# Tuning a minibinder against a DUF2529 protein

The starting design is a helical minibinder of 77 residues that rests its second and third helices against a DUF2529 domain-containing protein from Bacillaceae.

Target sequence: MFKIFSTQLNGYFTRISQNEEANIEDSARLLAQAMIGDGTIYLHGTKEMEGVVCEALYGAEPLKNAKRLFEGEAKANVTSADRVLLISRSSTDEEIISLAKNFQEEGNFIVGISALQEGEQSLEQFTDVHIDTKLLKALIPDDDGSRYGFPSLMIALFAYHNLKFTIDEIMNEYE

Starting binder: GIEETLEELRQKALRVIDEAEEQEIKDVMREVIRYMEEKRGEVARMSPERQAKFANVMLGLIDDGQEDVEEEQRKRQ

Predicted starting complex, target first:
């Protein structure tokens, strides 16, 4: 089973690399504008997507100019020099949609990372660029029709790393 | 028996490989086939209940691949 799961997971990585390349580049260019303009990239991830925020802030290679959107209950004051990165498991996450809508109304620039899912409202409708992580169901069927193995954070981290590599590449060219 | 069931599953997975366009679908099906071959001896020694459980899980993985192929075909129409 480990090799089946690994192969399934690699399939998601490949699909993101092939099908989201333009969205990752556009996202990276948008976020890099905060670095160029001496602004801040504010990050927020719901539920397990806090793991992406932790990687960006405390990983071995931290994201430059990055801060949490929230310090406790206090939301940062996002200026025109700043950019926002919002991460959720599903594009139908109500909290993340509400945040994206508010930022869009304020004229802020927003990048979203989530699995695109049909619903009344979806995150990509309220962001300037969106990266689709694509995972909508658990990967492993059980014998009773139930399913398990939902590696949404692993896939979001893969998308994040490609985004960061692209930001770094843009910034290196800028020098 | 269980050997006949596993052979039917293998043929179903091979049909998904043949019909799929996306390499990622093919790769998962090949790994399912390899896994069934790796476990064949162990599965043969299982109780009938455990054999049926193993086969149902393999079928579920193969059905996912078939569903992906059907989605590919819908997108071309």
């Amino acid at each position: 089973m480990f090799k089946i799961f690994s192969t399934q997971l690699n399939g998601y990585f490949t699909r993101i690399s092939q099908n989201e390349e333009a969205n990752i580049e556009d996202s990276a260019r948008l976020l890099a504008q905060a670095m160029i303009g001496d602004g801040t990239i504010y990050l927020h991830g719901t539920k397990e997507m806090e793991g992406v925020v932790c990687e960006a802030l405390y990983g071995a290679e931290p994201l430059k100019n990055a801060k949490r959107l929230f310090e406790g209950e206090a939301k940062a004051n996002v200026t025109s020099a700043d950019r926002v990165l919002l991460i959720s498991r599903s594009s139908t996450d109500e909290e993340i949609i509400s945040l994206a809508k508010n930022f869009q109304e304020e004229g802020n620039f927003i990048v979203g990372i989530s699995a695109l899912q049909e619903g009344e409202q979806s995150l990509e409708q309220f962001t300037d660029v969106h990266i689709d992580t694509k995972l909508l169901k658990a990967l492993i069927p059980d014998d009773d029709g139930s399913r398990y193995g939902f590696p949404s954070l692993m896939i979001a981290l893969f998308a994040y790393h490609n985004l960061k590599f692209t930001i770094d590449e843009i910034m290196n060219e800028y020098e | 028996g269980i050997e006949e069931t596993l052979e039917e599953l293998r043929q179903k997975a091979l049909r998904v490989i043949d019909e799929a366009e996306e390499q990622e679908i093919k790769d998962v099906m090949r790994e399912v086939i390899r896994y069934m071959e790796e476990k064949r001896g162990e599965v043969a020694r299982m109780s009938p209940e455990r054999q049926a459980k193993f086969a149902n899980v393999m079928l579920g993985l193969i059905d996912d691949g078939q569903e992906d192929v059907e989605e590919e075909q819908r997108k071309r129409q």

Binder helix 2 lies along the target helix running from K3 to R15. Binder helix 3 covers the target's strand and loop residues around P141 and D143, and offers acidic side chains to target K137 and R147.

All structures and outcomes here are computed from models of the interface, not measured. Each design is compared with the reference, meaning the best design so far.

Design 1. Q: Binder E24 touches target G11 and T14, while binder L61 meets target I4 and P141. Would E24->P with L61->F be worth keeping? A: No, predicted binding declines. The pose shifts: F61 leaves target I4 and lies against target Q8, L139, I140, P141 and R147. P24 keeps only target T14, and binder E22 loses its salt bridge to target R15. The rearrangement may cost more than the ring gains.

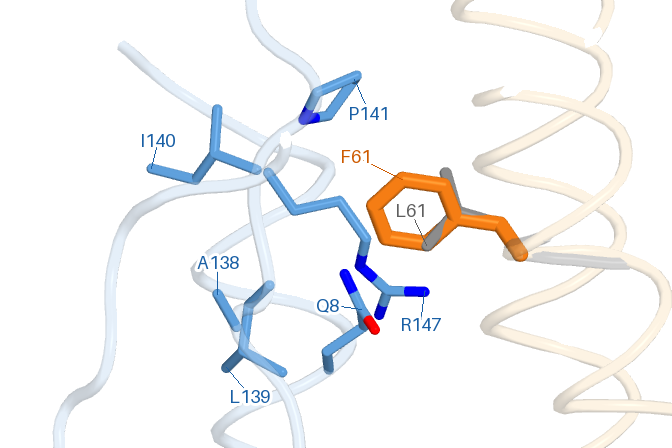
L61->F near target Q8, L139 and P141, with the old binder laid onto the new pose (old side chain gray, new orange, target blue). Dashes in these pictures mark polar contacts in a single prediction; the discussion ignores those that don't recur across predictions.

Design 2. Q: Binder E22, in a loop, pairs with target R15, while R34 in binder helix 2 has no lasting target contact. Do E22->Y and R34->E make the association less stable? A: Yes, it is predicted to be less stable. Neither new residue engages the target steadily. The lost salt bridge is the likeliest cause, since tyrosine has no negative charge to offer arginine.

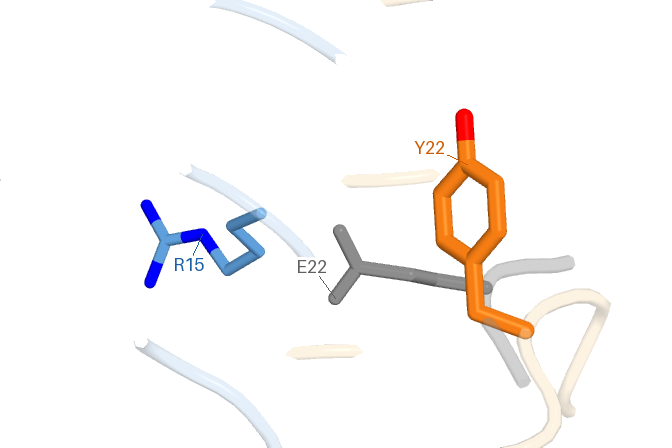
E22->Y beside target R15.

Design 3. Q: Binder V28 sits against target T7 and Q8, and binder L61 against target I4 and P141. Could V28->H with L61->T give a tighter hold? A: No, the modelled hold is far looser. H28 retains only target Q8, and T61 only target P141. Both helices trade a nonpolar side chain for a more polar one, probably weakening the central packing.

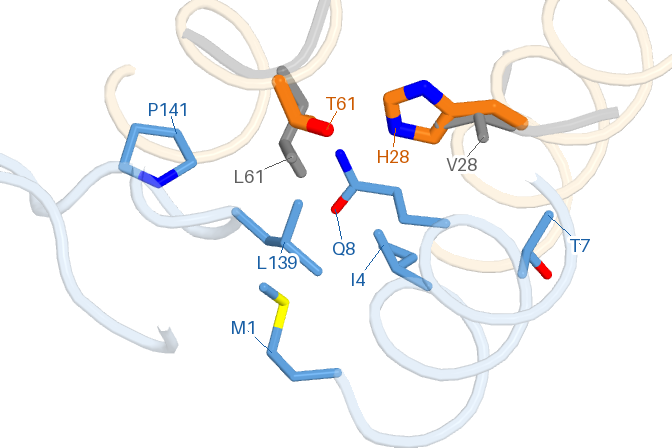
L61->T and V28->H among target I4, T7, Q8 and P141.

Design 4. Q: D18, in binder helix 1, has no regular target partner, while binder V28 touches target T7 and Q8. Is the binder improved by D18->E with V28->T? A: It appears not; predicted binding worsens. E18 stays out of the interface, and T28 only grazes valine's partners. Threonine is about valine's size, so replacing a methyl with a hydroxyl is the likely problem.

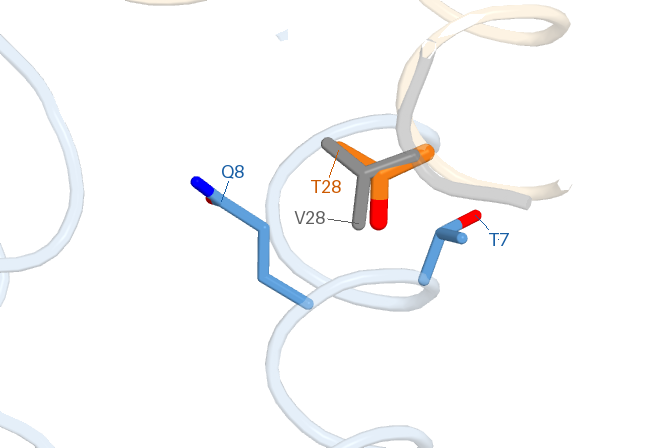
V28->T next to target T7 and Q8.

Design 5. Q: Binder V28 and L61 together cover target I4, T7, Q8 and P141. With V28->T and L61->A, does the binder become less sticky? A: Yes, it is predicted to be much less sticky. No reliable pose emerges, so contacts cannot be read. The drop exceeds that of design 4, which shares T28, suggesting that shortening residue 61 adds damage.

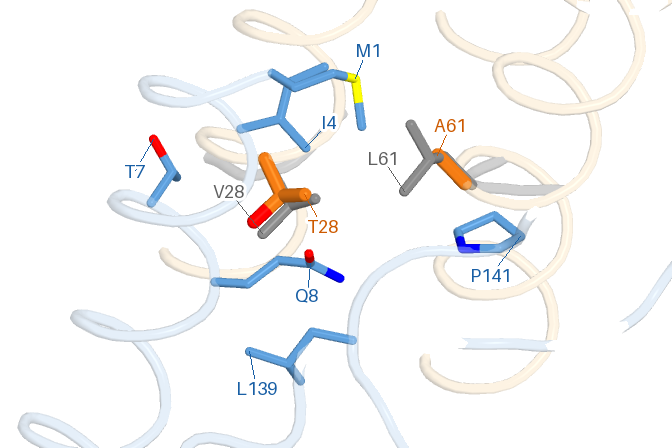
L61->A and V28->T with target I4, T7, Q8 and P141.

Design 6. Q: L6 in binder helix 1 lies outside the interface, and K53 in binder helix 3 touches target D143. Do L6->I and K53->E tighten or loosen the complex? A: Neither; modelled binding is about the same. E53 still touches target D143 despite their like charges, and binder E22 stops packing against target R15. Water may screen the repulsion between the acids. The reference stays as it is.

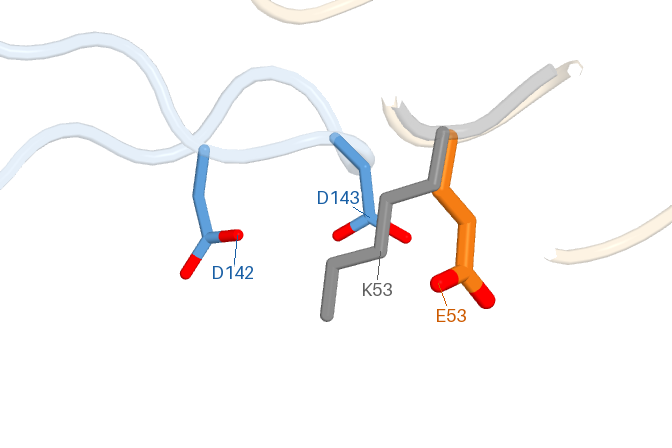
K53->E near target D142 and D143.

Design 7. Q: Binder Y35, in helix 2, leans on target M1 and I4, and binder L61 on target I4 and P141. Would Y35->D with L61->M be worth adopting? A: No, computed binding declines. M61 keeps leucine's partners and adds target M1, but D35 loses that methionine, and binder E22 no longer packs against target R15. Exchanging a broad ring for a small acid beside nonpolar residues plausibly drives the loss.

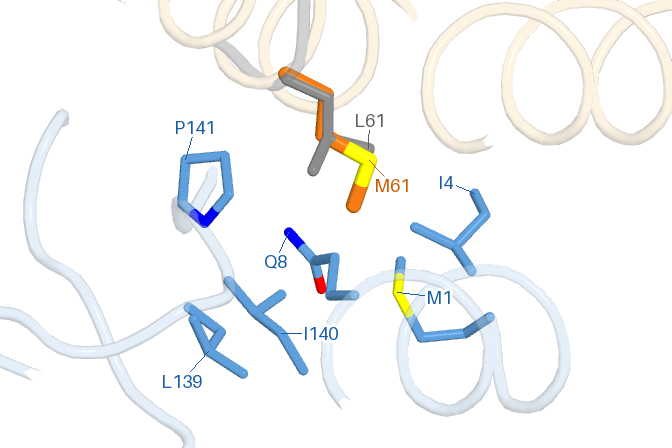
L61->M amid target M1, I4 and P141.

Design 8. Q: In binder helix 3, V57 contacts target D142 and D143, and L61 contacts target I4 and P141. Do V57->I and L61->Y make the association less stable? A: No, it is predicted to become more stable, and both mutations enter the new reference. I57 keeps valine's partners, while Y61 keeps leucine's and adds target M1 and I140. Unlike F61 in design 1, this ring extends its reach without leaving target I4. That may explain the gain, though the larger I57 could contribute.

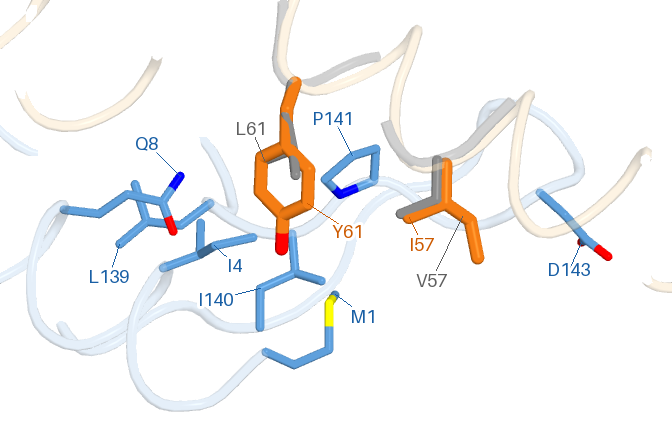
L61->Y and V57->I with target M1, I4, I140, P141 and D143.

Design 9. Q: In binder helix 2, D27 brushes target T7, and V28 rests on target T7 and Q8. Could D27->P with V28->F tighten the hold? A: No, the predicted hold is looser. F28 trades target T7 for I4, and binder E22 loses its salt bridge to target R15. Proline may disturb the helix, or the ring may be too bulky for valine's place.

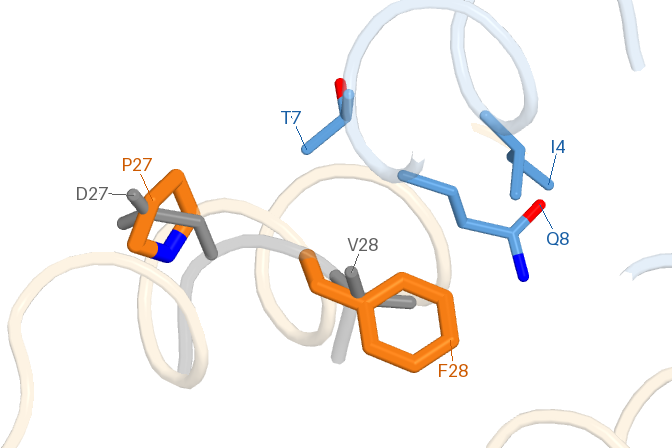
V28->F and D27->P beside target I4, T7 and Q8.

Design 10. Q: Binder E31, in helix 2, lies against target K3 and I4, and binder I57 against target D142 and D143. Is the binder improved by E31->K with I57->V? A: It appears not; modelled binding worsens. K31 touches target I4 and T7 but leaves target K3, perhaps because the lysines repel. V57 keeps the same partners, although its smaller surface may also matter.

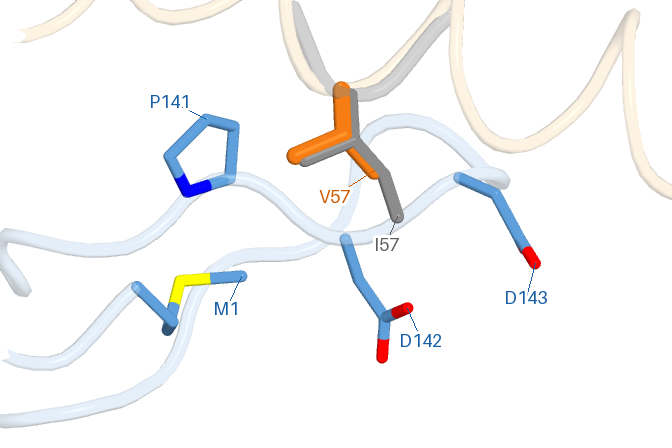
I57->V near target P141, D142 and D143.

Design 11. Q: Binder E24 meets target G11 and T14, and binder E31 meets target K3 and I4. With E24->Q and E31->D, is the binder less sticky? A: Yes, it is expected to be less sticky. Q24 loses target T14, and the shorter D31 loses target K3. New hydrogen bonds, from D31 to target T7 and from binder N56 to the backbone of target D143, apparently fail to repay the lost packing.

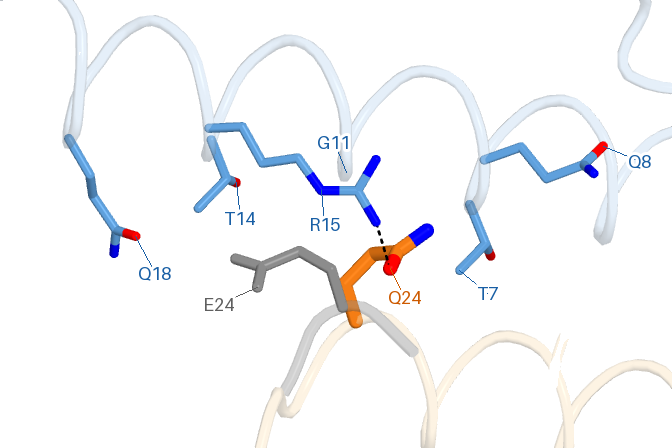
E24->Q alongside target G11, T14 and R15.

Design 12. Q: Binder Y61 spans target M1, I4, I140 and P141, and binder D64 forms salt bridges with target K137 and R147. Do Y61->A and D64->E tighten or loosen the complex? A: They greatly loosen the modelled complex, leaving its pose too uncertain to interpret. Removing the ring is the natural suspect, echoing A61 in design 5, but a longer acid might also upset the salt bridges.

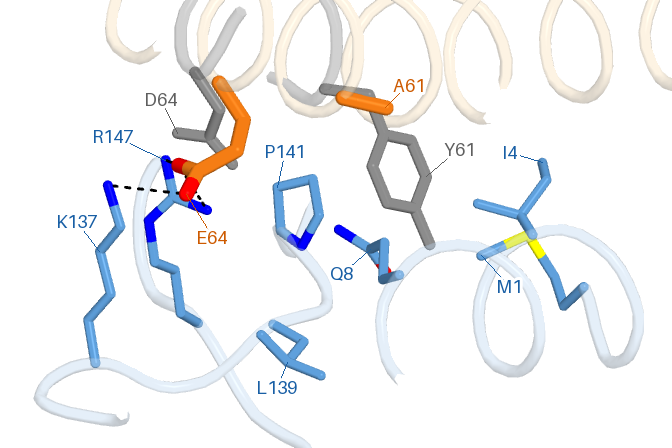
D64->E and Y61->A with target I4, K137, P141 and R147.

Design 13. Q: In binder helix 3, M58 skims target M1, while Y61 covers target M1, I4, I140 and P141. Would M58->V with Y61->N be worth keeping? A: No, predicted binding falls sharply. V58 makes no lasting contact, and N61 reaches only target P141. The salt bridge to target R15 passes from binder E22 to E24. A small polar amide probably cannot replace the ring on this nonpolar patch.

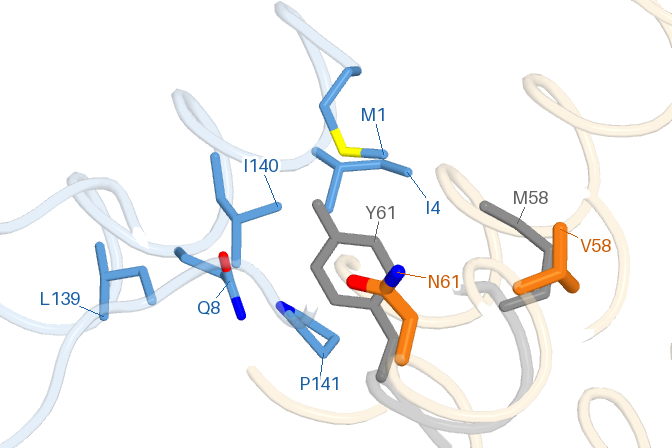
Y61->N and M58->V among target M1, I4, I140 and P141.

Design 14. Q: Binder V28 touches target T7 and Q8, and binder K53 now forms a salt bridge with target D143. Do V28->Y and K53->Y destabilize the association? A: Yes, it is predicted to be far less stable. Y28 hydrogen-bonds to target Q8 but swaps target T7 for I4, and Y53 loses the salt bridge. Binder V32 and Y61 part from target I4 and M1, respectively. Since design 6 tolerates losing K53, albeit in an earlier reference, crowding at position 28 seems the likelier cause.

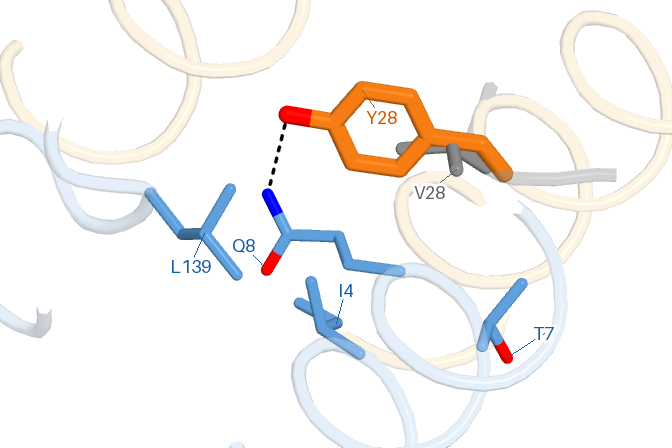
V28->Y beside target I4, T7 and Q8.

Design 15. Q: At the start of binder helix 2, E24 contacts target G11 and T14, and I25 just reaches target R15. Could E24->P with I25->V give a tighter hold? A: Yes, the predicted hold is tighter, and both mutations join the reference. P24 nestles against target G11, T14 and R15, while V25 remains marginal. Binder E22 stops packing against target R15 but keeps the salt bridge. Proline often suits a helix's first turn and may supply a rigid contact surface. It also appears in design 1, which fares worse, so the accompanying mutations seem to matter.

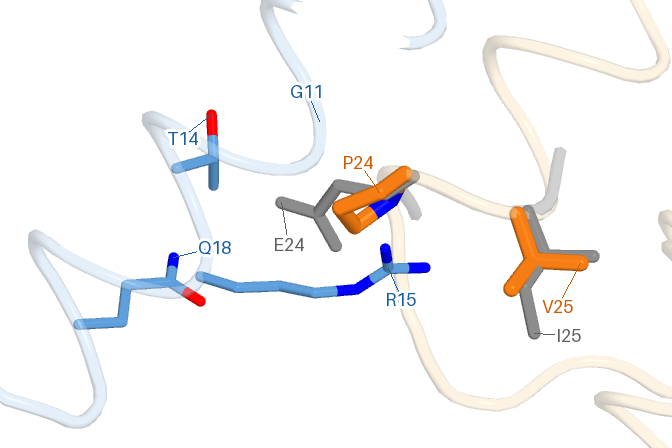
E24->P and I25->V near target G11, T14 and R15.

Design 16. Q: Binder E22 pairs with target R15, and binder E31 now lies across target K3, I4 and T7. Is the binder improved by E22->K with E31->V? A: It appears not; computed binding worsens. V31 keeps those partners, but K22 finds no steady contact. As in design 2, breaking the salt bridge is the likely cost.

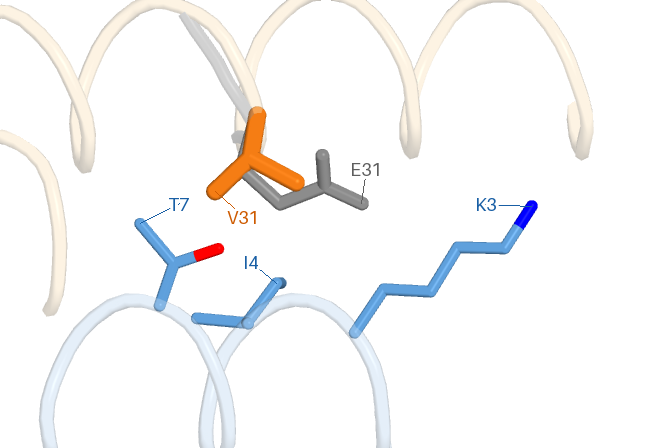
E31->V next to target K3, I4 and T7.

Design 15 is the best overall, carrying E24->P, I25->V, V57->I and L61->Y. It is predicted to bind better than the starting design, with a confidently modelled interface.

Final binder: GIEETLEELRQKALRVIDEAEEQPVKDVMREVIRYMEEKRGEVARMSPERQAKFANIMLGYIDDGQEDVEEEQRKRQ

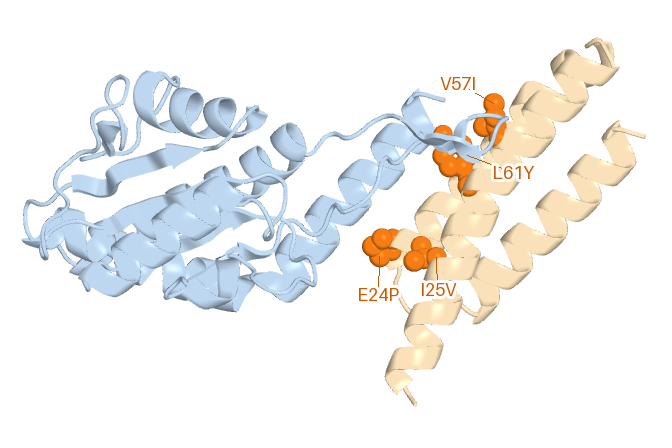
The whole final complex, with the target pale blue, the binder pale orange and side chains that differ from the start as orange spheres.

For this target, the predictions favor a snug, largely nonpolar center flanked by charge pairs. Tyrosine at binder position 61, alongside I57, links target M1 and I4 to target I140 and P141. Position 28 prefers compact, nonpolar valine, while binder Y35 covers target M1 and I4, and binder E31 reaches target K3. Binder P24, introduced with V25, fits against target G11, T14 and R15. Around them, binder E22 pairs with target R15, and binder D64 and E67 meet the basic patch of target K137 and R147.

The predictions argue against small or small polar residues at binder position 61, polar or bulky ones at 28, and giving up the acid at 22 or the ring at 35. Because every design changes a pair of residues, the firmest lessons are those that recur, at positions 28 and 61.